# A minibinder against a cyanobacterial phospholipid-binding protein

The target is a phospholipid-binding protein from Cyanobacteriota, or possibly one domain of it.

Target sequence: MAQMANVVQSLVATGHTIRGVCYARPDYISQAIAGLSAIPPERVGPSGEYDYYGLVKRIQIKFCDRVGRSAVRQLTVKQRGSAVILSGQLDTLDLLDQLVELALHTEGATHVEVHDVQVSSLELSQPARVA

Starting binder, 86 residues: QREESSVLYLVRVRDPAELERIRRRIERRARRLKRSLRDGRFSFQIFNYRRGLLVDFVDGDGRIDERRRAIRRVLRGFRFYNLLRQ

Here is the predicted structure of the unmutated complex.
């Protein structure tokens, strides 16, 4: 218990840099678009036009619509093919996880690379005590 | 070699009903890895934390970086993040 509490306490007490790669699951992708166009899904722009960087533009619109421009003001979103790349700063880990989820459910995204996103808070609520 | 090194991961679990199933799978894979290394200096601990699992991998010889590919295979198929202090 003391060692477990020390690990959790250390995690809560410090700021964090988050690194990872999250992949879309097969059930995330809508089949409605896959049969309708010769444009690769990651190259569909916000209005349906061909855009080499269509995915990231659609994601930026979705992020602003869902969580507000101020919440993502210090977040950088980039596109490499069908990969979505996140870097910069966010207020919380829950916000990061919400945005990763939103990106993974965006047509054309195959995975999200989290490139050292700094989060200010890991949600300081107490963890479950059952092992 | 006397200094430990470690890496800490947060495994996110969206469905609380899956938490124990995912924990058991990770534990099984981590035990298999420990045995395959034939190395008494590699160890791991798994903690429930919020809506997920904290998984701490420790190499007693300070060589945790050499184990990163194998550790990622233990966590394959799950959403996880490396938690870096700074």
């Amino acid at each position: 218990m003391a060692q477990m509490a020390n690990v959790v306490q250390s995690l809560v007490a410090t700021g964090h840099t988050i690194r990872g790669v999250c992949y879309a699951r097969p059930d995330y992708i809508s089949q409605a678009i896959a049969g309708l166009s010769a444009i690769p899904p990651e190259r569909v722009g916000p209005s349906g036009e061909y855009d080499y960087y269509g995915l990231v533009k659609r994601i930026q619109i979705k992020f602003c619509d869902r969580v507000g421009r101020s919440a993502v003001r210090q977040l950088t979103v980039k596109q490499r093919g069908s990969a979505v790349i996140l870097s910069g700063q966010l207020d919380t880990l829950d916000l990061l996880d919400q945005l990763v989820e939103l990106a993974l459910h965006t047509e054309g995204a195959t995975h999200v690379e989290v490139h050292d996103v700094q989060v200010s808070s890991l949600e300081l609520s107490q963890p479950a005590r059952v092992a | 070699q006397r200094e430990e090194s470690s890496v800490l991961y947060l495994v996110r679990v969206r469905d609380p009903a899956e938490l124990e199933r995912i924990r058991r799978r990770i534990e099984r894979r981590a035990r298999r890895l420990k045995r395959s290394l034939r190395d008494g200096r590699f160890s791991f601990q798994i903690f429930n934390y919020r809506r997920g699992l904290l998984v701490d991998f420790v190499d007693g010889d300070g060589r945790i970086d050499e184990r990163r590919r194998a550790i990622r295979r233990v966590l394959r198929g799950f959403r996880f993040y490396n938690l870096l202090r700074q």

The site on the target combines a strand running from H16 to G20, nonpolar helical residues such as V8, L11 and L93, and an acidic patch of D94, D97 and E101. The binder's fourth strand pairs with the target strand, while its R12, R14, R51 and R79 meet the acids.

All structures and outcomes here are computed, not measured, with each change judged by how a model rates the predicted interface. Each mutant is made from the running best, initially the starting binder.

## The paired strand and its surroundings

R79->V + Y81->N + L84->Y ranks far worse than the start. In the starting binder, R79 forms salt bridges with target D97 and E101, Y81 hydrogen-bonds to D97, and L84 rests against target T17 and R19. The mutant cannot be placed reliably, so lost attraction to the acids is only a plausible cause.

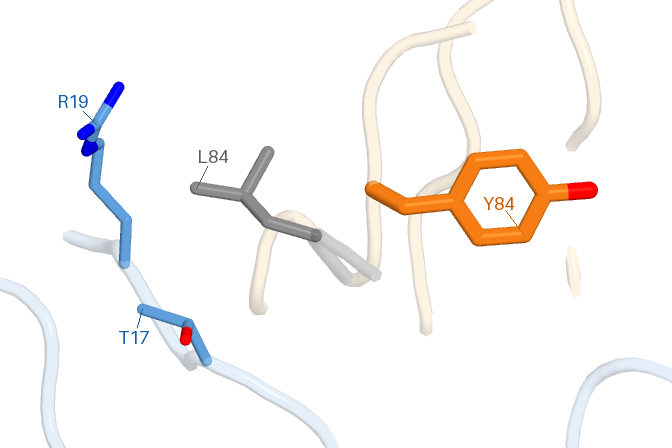
L84->Y beside target T17 and R19, overlaid on the earlier pose, with the old side chain gray, the new one orange and target residues blue. In every panel, a dashed line is a polar contact in that particular model; the text counts only contacts that most of the models share.

Q45->N + N48->G + Q86->L is computed to be strongly unfavorable. Binder Q45 and N48 have no persistent target partner, and Q86 only grazes the target around G15. The mutant's placement is uncertain, and these sparse contacts do not explain the loss.

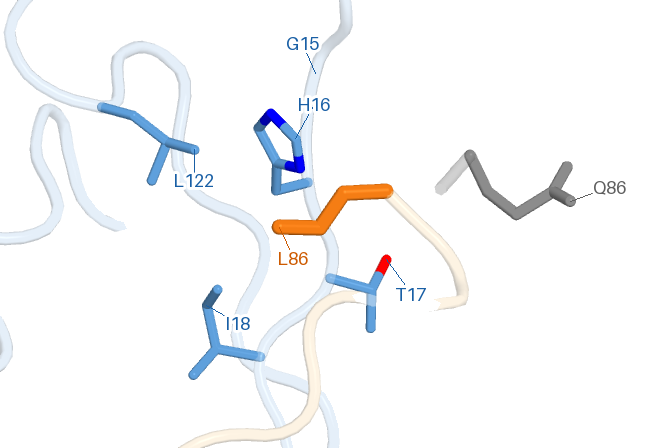
Q86->L near target G15, H16 and T17, overlaid on the earlier pose.

L8->F + Y49->F ranks about level with the start and is not kept. Phenylalanine at binder position 8 meets target L11 as leucine does, suggesting room for a ring. Binder residue 49, without its hydroxyl, now only brushes target V8.

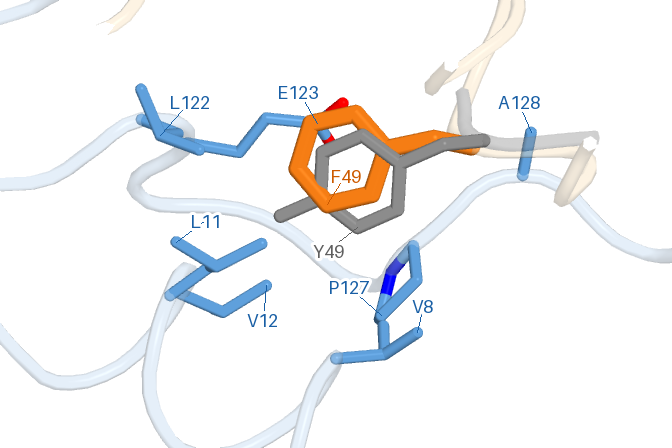
Y49->F among target V8, V12, L122 and E123.

N82->E + L84->I is predicted to improve binding greatly and becomes the running best. Both positions keep their backbone hydrogen bonds, to target R19 and T17 respectively, and binder L83 gains contact with target L122. Glutamate may complement the charge of R19, although no salt bridge appears and asparagine's packing against it is lost. Beta-branched isoleucine, still against T17 and R19, may steady the strand. Neither substitution can be credited alone.

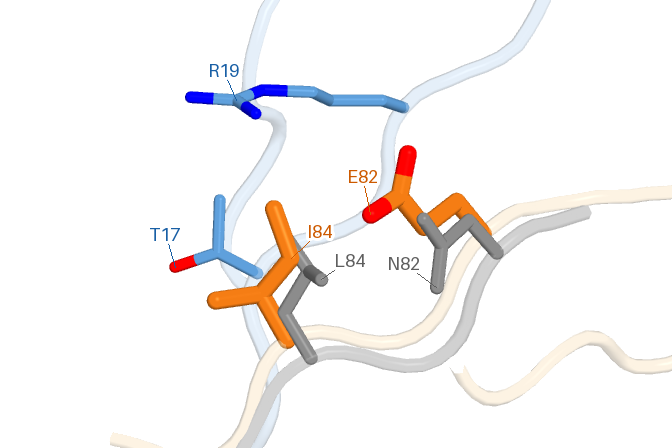
N82->E + L84->I opposite target T17 and R19.

## The acidic patch and nearby nonpolar surface

L8->I + R14->Q is a far poorer predicted binder than the running best. Binder I8 scarcely reaches target L11, and position 14 trades a salt bridge with target D97 for a hydrogen bond to E101. Binder Q86 also loses a backbone bond to target G15. Looser packing and lost charge could both contribute.

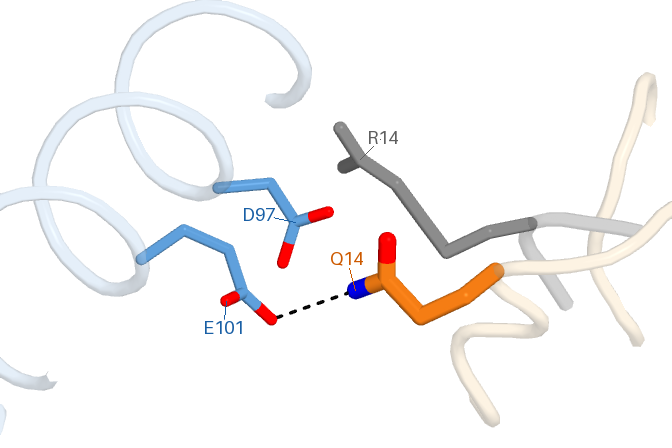
R14->Q beside target D97 and E101.

R12->K + E82->K underperforms badly in silico. Binder R12 bridges target D94 and D97, whereas lysine, lacking the broad guanidinium group, reaches only D97. Binder K82 keeps its backbone bond but brings a positive charge close to target R19, where repulsion is likely.

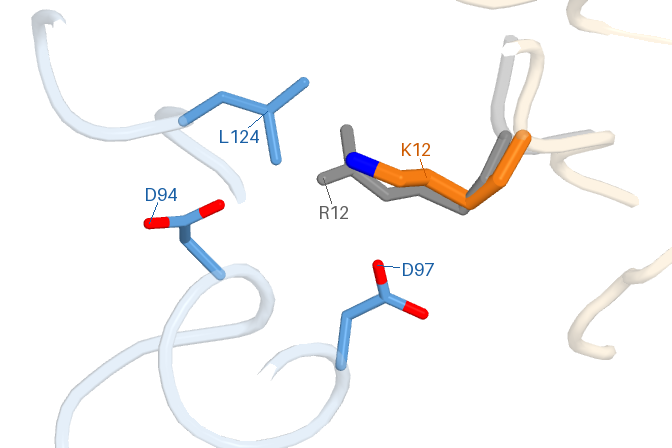
R12->K with target D94, D97 and L124.

L10->Q + L54->F ranks far worse. Binder L10 lies against target L93 in the running best, while L54 skims target V8 and V12. No dependable complex emerges, but a polar amide would be an unpromising partner for L93.

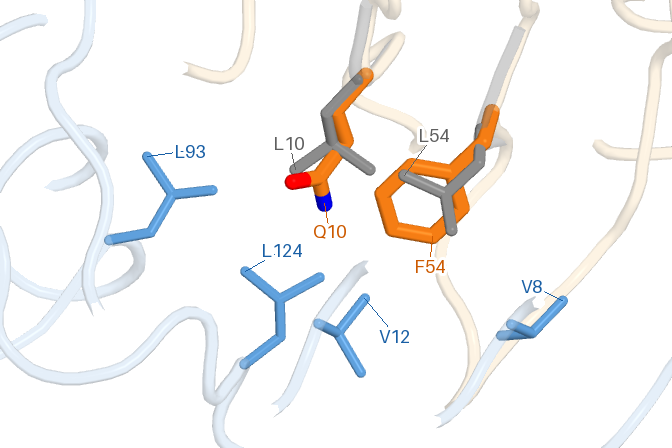
L10->Q + L54->F near target V8, V12 and L93, overlaid on the earlier pose.

Y81->F + L83->I is predicted to impair binding severely. The ring at binder position 81 still meets target I18 and C22 but cannot hydrogen-bond to D97. Binder I83 adds target I18 to its contacts, yet the binder shifts, and its F47 and Y49 leave target V8 and V12 respectively. The tyrosine hydroxyl may help set the orientation.

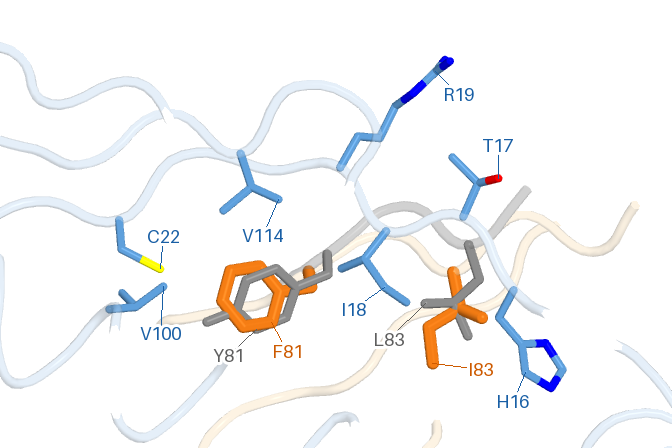
Y81->F + L83->I against target H16, I18, C22 and V114.

L10->F + D56->L + Q86->N ranks better, and all three substitutions enter the running best. Binder F10 keeps the contact with target L93, offering a broader nonpolar face. The shorter N86 retains glutamine's hydrogen bonds to target G15 and T17 and adds others to the T17 backbone and Q118, perhaps securing the binder's tail. Binder position 56 has no lasting target contact in either form, so any effect there is presumably indirect. Binder Y81, L83 and R85 also gain packing against target V114, I18 and T14 respectively. The gain belongs to the combination.

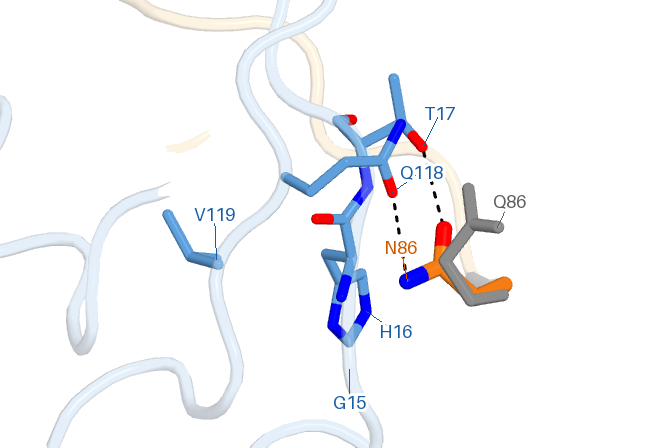
Q86->N among target G15, H16, T17 and Q118.

## The fourth strand and the loops

R12->A + R79->D + I84->F is computed to be highly unfavorable. In the running best, both arginines pair with target D97, R79 also reaches E101, and binder I84 lies across target T17 and R19. The mutant has no trustworthy placement, but removing two positive charges and adding a negative one probably works against the acidic patch.

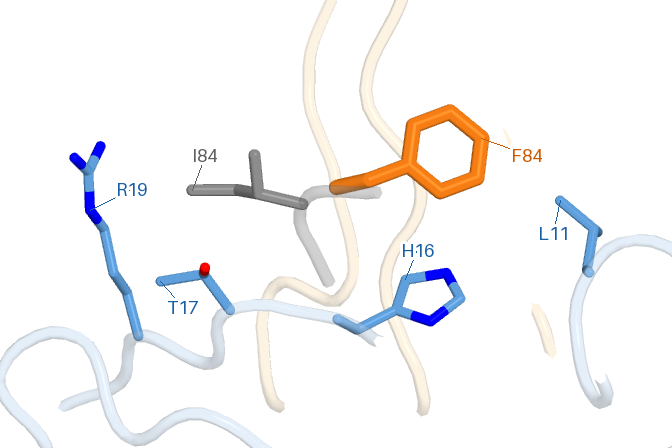
I84->F near target T17 and R19, overlaid on the earlier pose.

Y49->N + R79->E + Y81->V ranks far below the running best. Binder Y49 normally covers target V8 and V12 and hydrogen-bonds to the backbone of L122 and E123, while binder Y81 similarly combines packing with its bond to target D97. Smaller residues are unlikely to do both jobs, and E79 would face the target's acids, although the mutant's arrangement is unresolved.

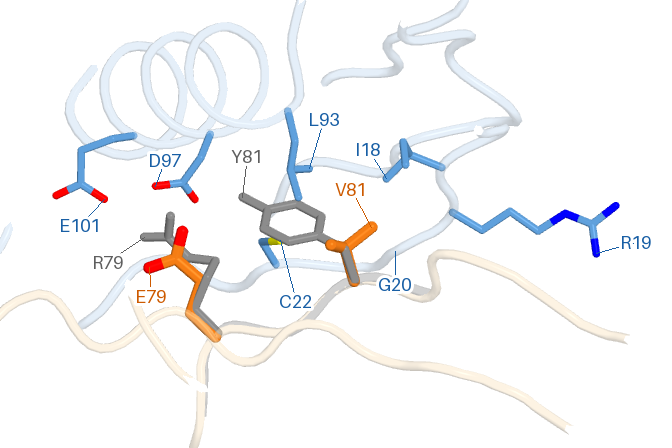
R79->E + Y81->V near target I18, C22, D97 and E101, overlaid on the earlier pose.

R50->H + L83->T + R85->Y is a much poorer predicted binder. Before substitution, binder R50 is peripheral, L83 nestles among target H16, I18 and L122, and R85 lies along target L11 and T14 while bonding to the S10 backbone. Disturbing the latter two seems the likelier cause, though there is no reliable complex to inspect.

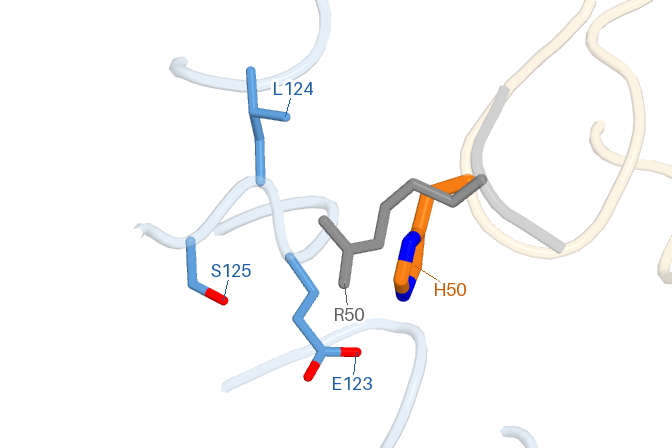
R50->H near target E123, L124 and S125, overlaid on the earlier pose.

F10->L + E82->T + L83->Y underperforms by a wide margin in silico. Binder L10 still touches target L93, and T82 keeps the backbone bond to target R19 without the negative charge. Binder Y83 leaves target I18 and hydrogen-bonds to T14, G15 and H16. The binder shifts and its N86 loses the backbone bond to G15, suggesting that the new bonds come at the expense of the existing fit.

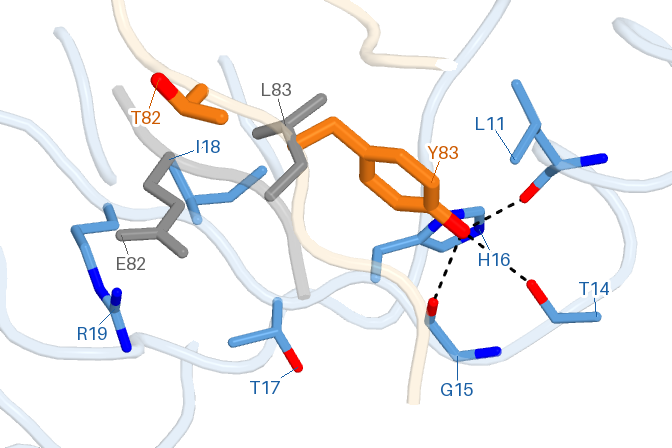
E82->T + L83->Y along target T14, G15, H16 and R19.

R50->P + R79->V + L83->R is predicted to impair binding greatly. In a shifted complex, binder P50 meets target D94 and E123, but V79 keeps only the contact with target C22, and R83 only that with target H16. The missing salt bridges and nonpolar packing probably outweigh the new contacts.

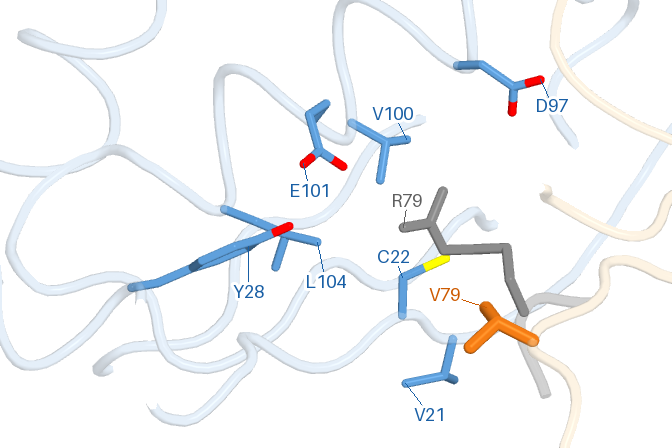
R79->V with target C22, D97 and E101.

R79->F + N86->V ranks far worse. Binder F79 lies against target C22 and Y23 but cannot pair with the acids. Binder V86 keeps its backbone bond to target G15 while losing the hydrogen bonds to T17 and Q118. At these two ends of the strand, packing appears not to replace polar contacts.

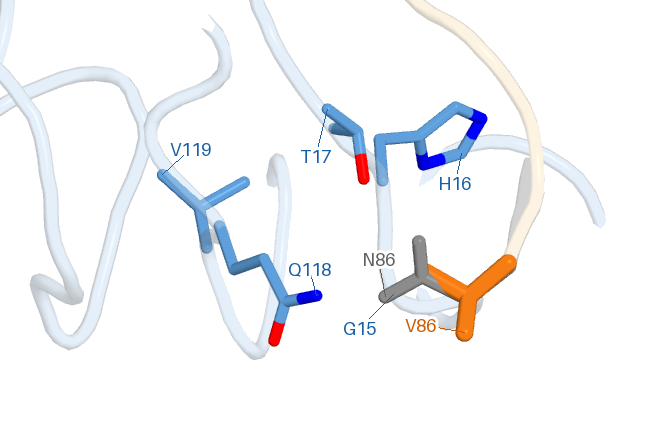
N86->V beside target G15, T17 and Q118.

F10->Y + E82->D is computed to be unfavorable. Binder Y10 still meets target L93, and D82 keeps its charge and backbone bond while packing against target R19. Binder Y81 loses touch with target V114, but otherwise the contacts offer little explanation.

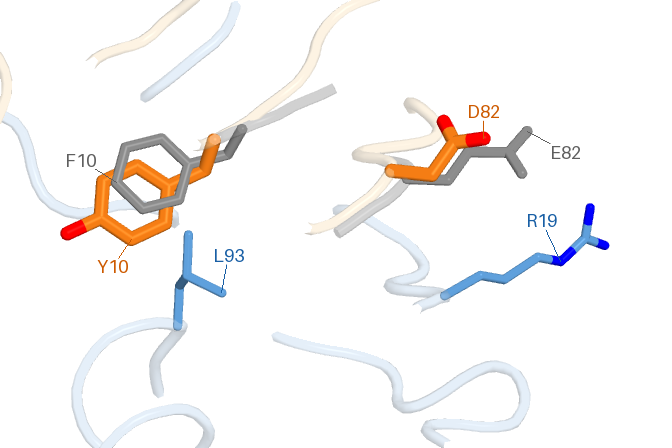
F10->Y + E82->D with target L93 and R19.

L83->Y + R85->M is a poorer predicted binder. It docks differently, with Y83 against target I18, R19, C22 and V114, much of the surface that binder Y81 otherwise covers. Binder M85 takes over target H16 and I18 and lacks arginine's bond to the S10 backbone. Tyrosine may be too large for leucine's place.

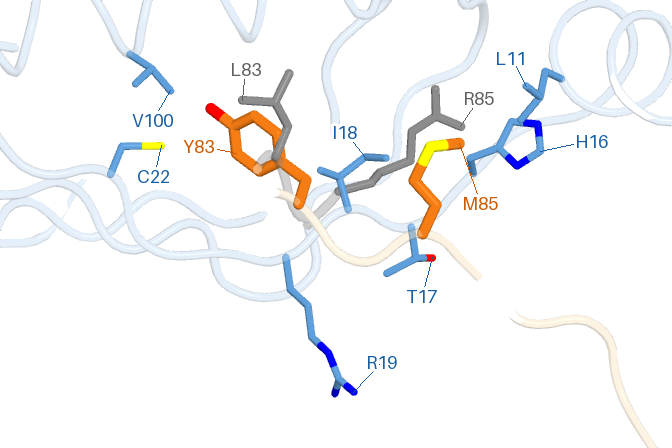
L83->Y + R85->M near target L11, H16, I18 and C22, with the old binder overlaid on the new pose.

R50->D + F80->W + Y81->P underperforms heavily in silico. Binder R50 and F80 make only glancing contacts, whereas Y81 is closely engaged with target I18, C22, D97 and V114. Proline removes the aromatic ring and hydroxyl and tends to break strands, a plausible explanation given no credible placement to examine.

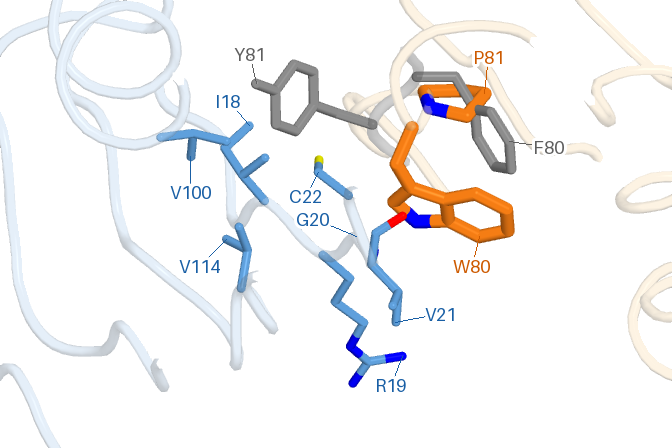
F80->W + Y81->P near target I18, G20, C22 and V114, overlaid on the earlier pose.

F80->L + L83->I ranks worse. Binder position 80 remains marginal, and I83 meets the same target residues as leucine: H16, I18 and L122. However, binder Y49 loses packing with target V12, and R85 with target T14, so a small change of shape may carry across the interface.

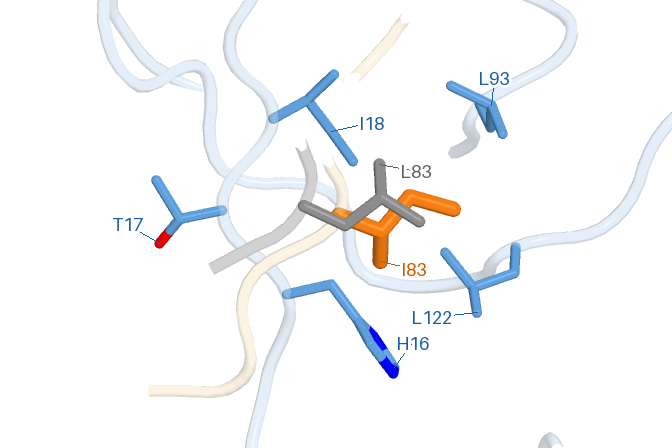
L83->I among target H16, I18 and L122.

## The whole interface

The overall best carries L10->F + D56->L + N82->E + L84->I + Q86->N. It ranks far better than the start, and its interface is predicted with confidence.

Final sequence: QREESSVLYFVRVRDPAELERIRRRIERRARRLKRSLRDGRFSFQIFNYRRGLLVLFVDGDGRIDERRRAIRRVLRGFRFYELIRN

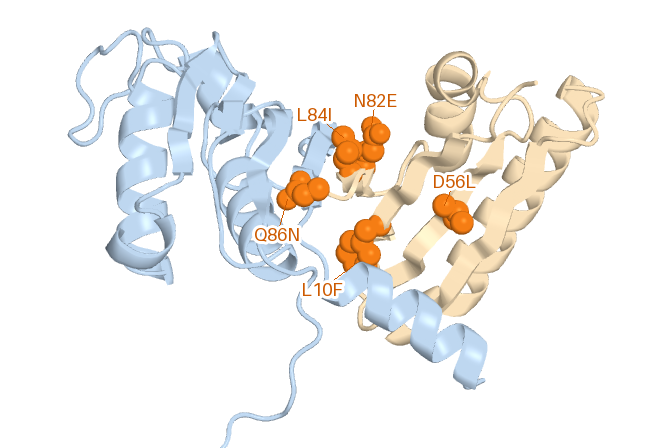
The final complex, with the target pale blue, the binder pale orange and side chains that differ from the start as orange spheres.

Every mutant combines substitutions, so preferences at single positions are inferences. The predictions favor a binder strand paired with target G15, T17 and R19. Along it, they favor tyrosine at 81 for packing and a bond to target D97, glutamate at 82 near target R19, leucine at 83, isoleucine at 84, arginine at 85 and a hydrogen-bonding asparagine at 86.

Around that strand, they favor binder arginines at 12, 14 and 79 facing the acidic patch, a nonpolar residue at 10 against target L93, leucine or phenylalanine at 8 against target L11, and an aromatic ring at 49. The changes to avoid, on these predictions, are neutral or acidic residues at binder position 79, loss of the tyrosine at 81, a positive charge at 82, polar, bulky or beta-branched replacements at 83, and nonpolar residues at 86.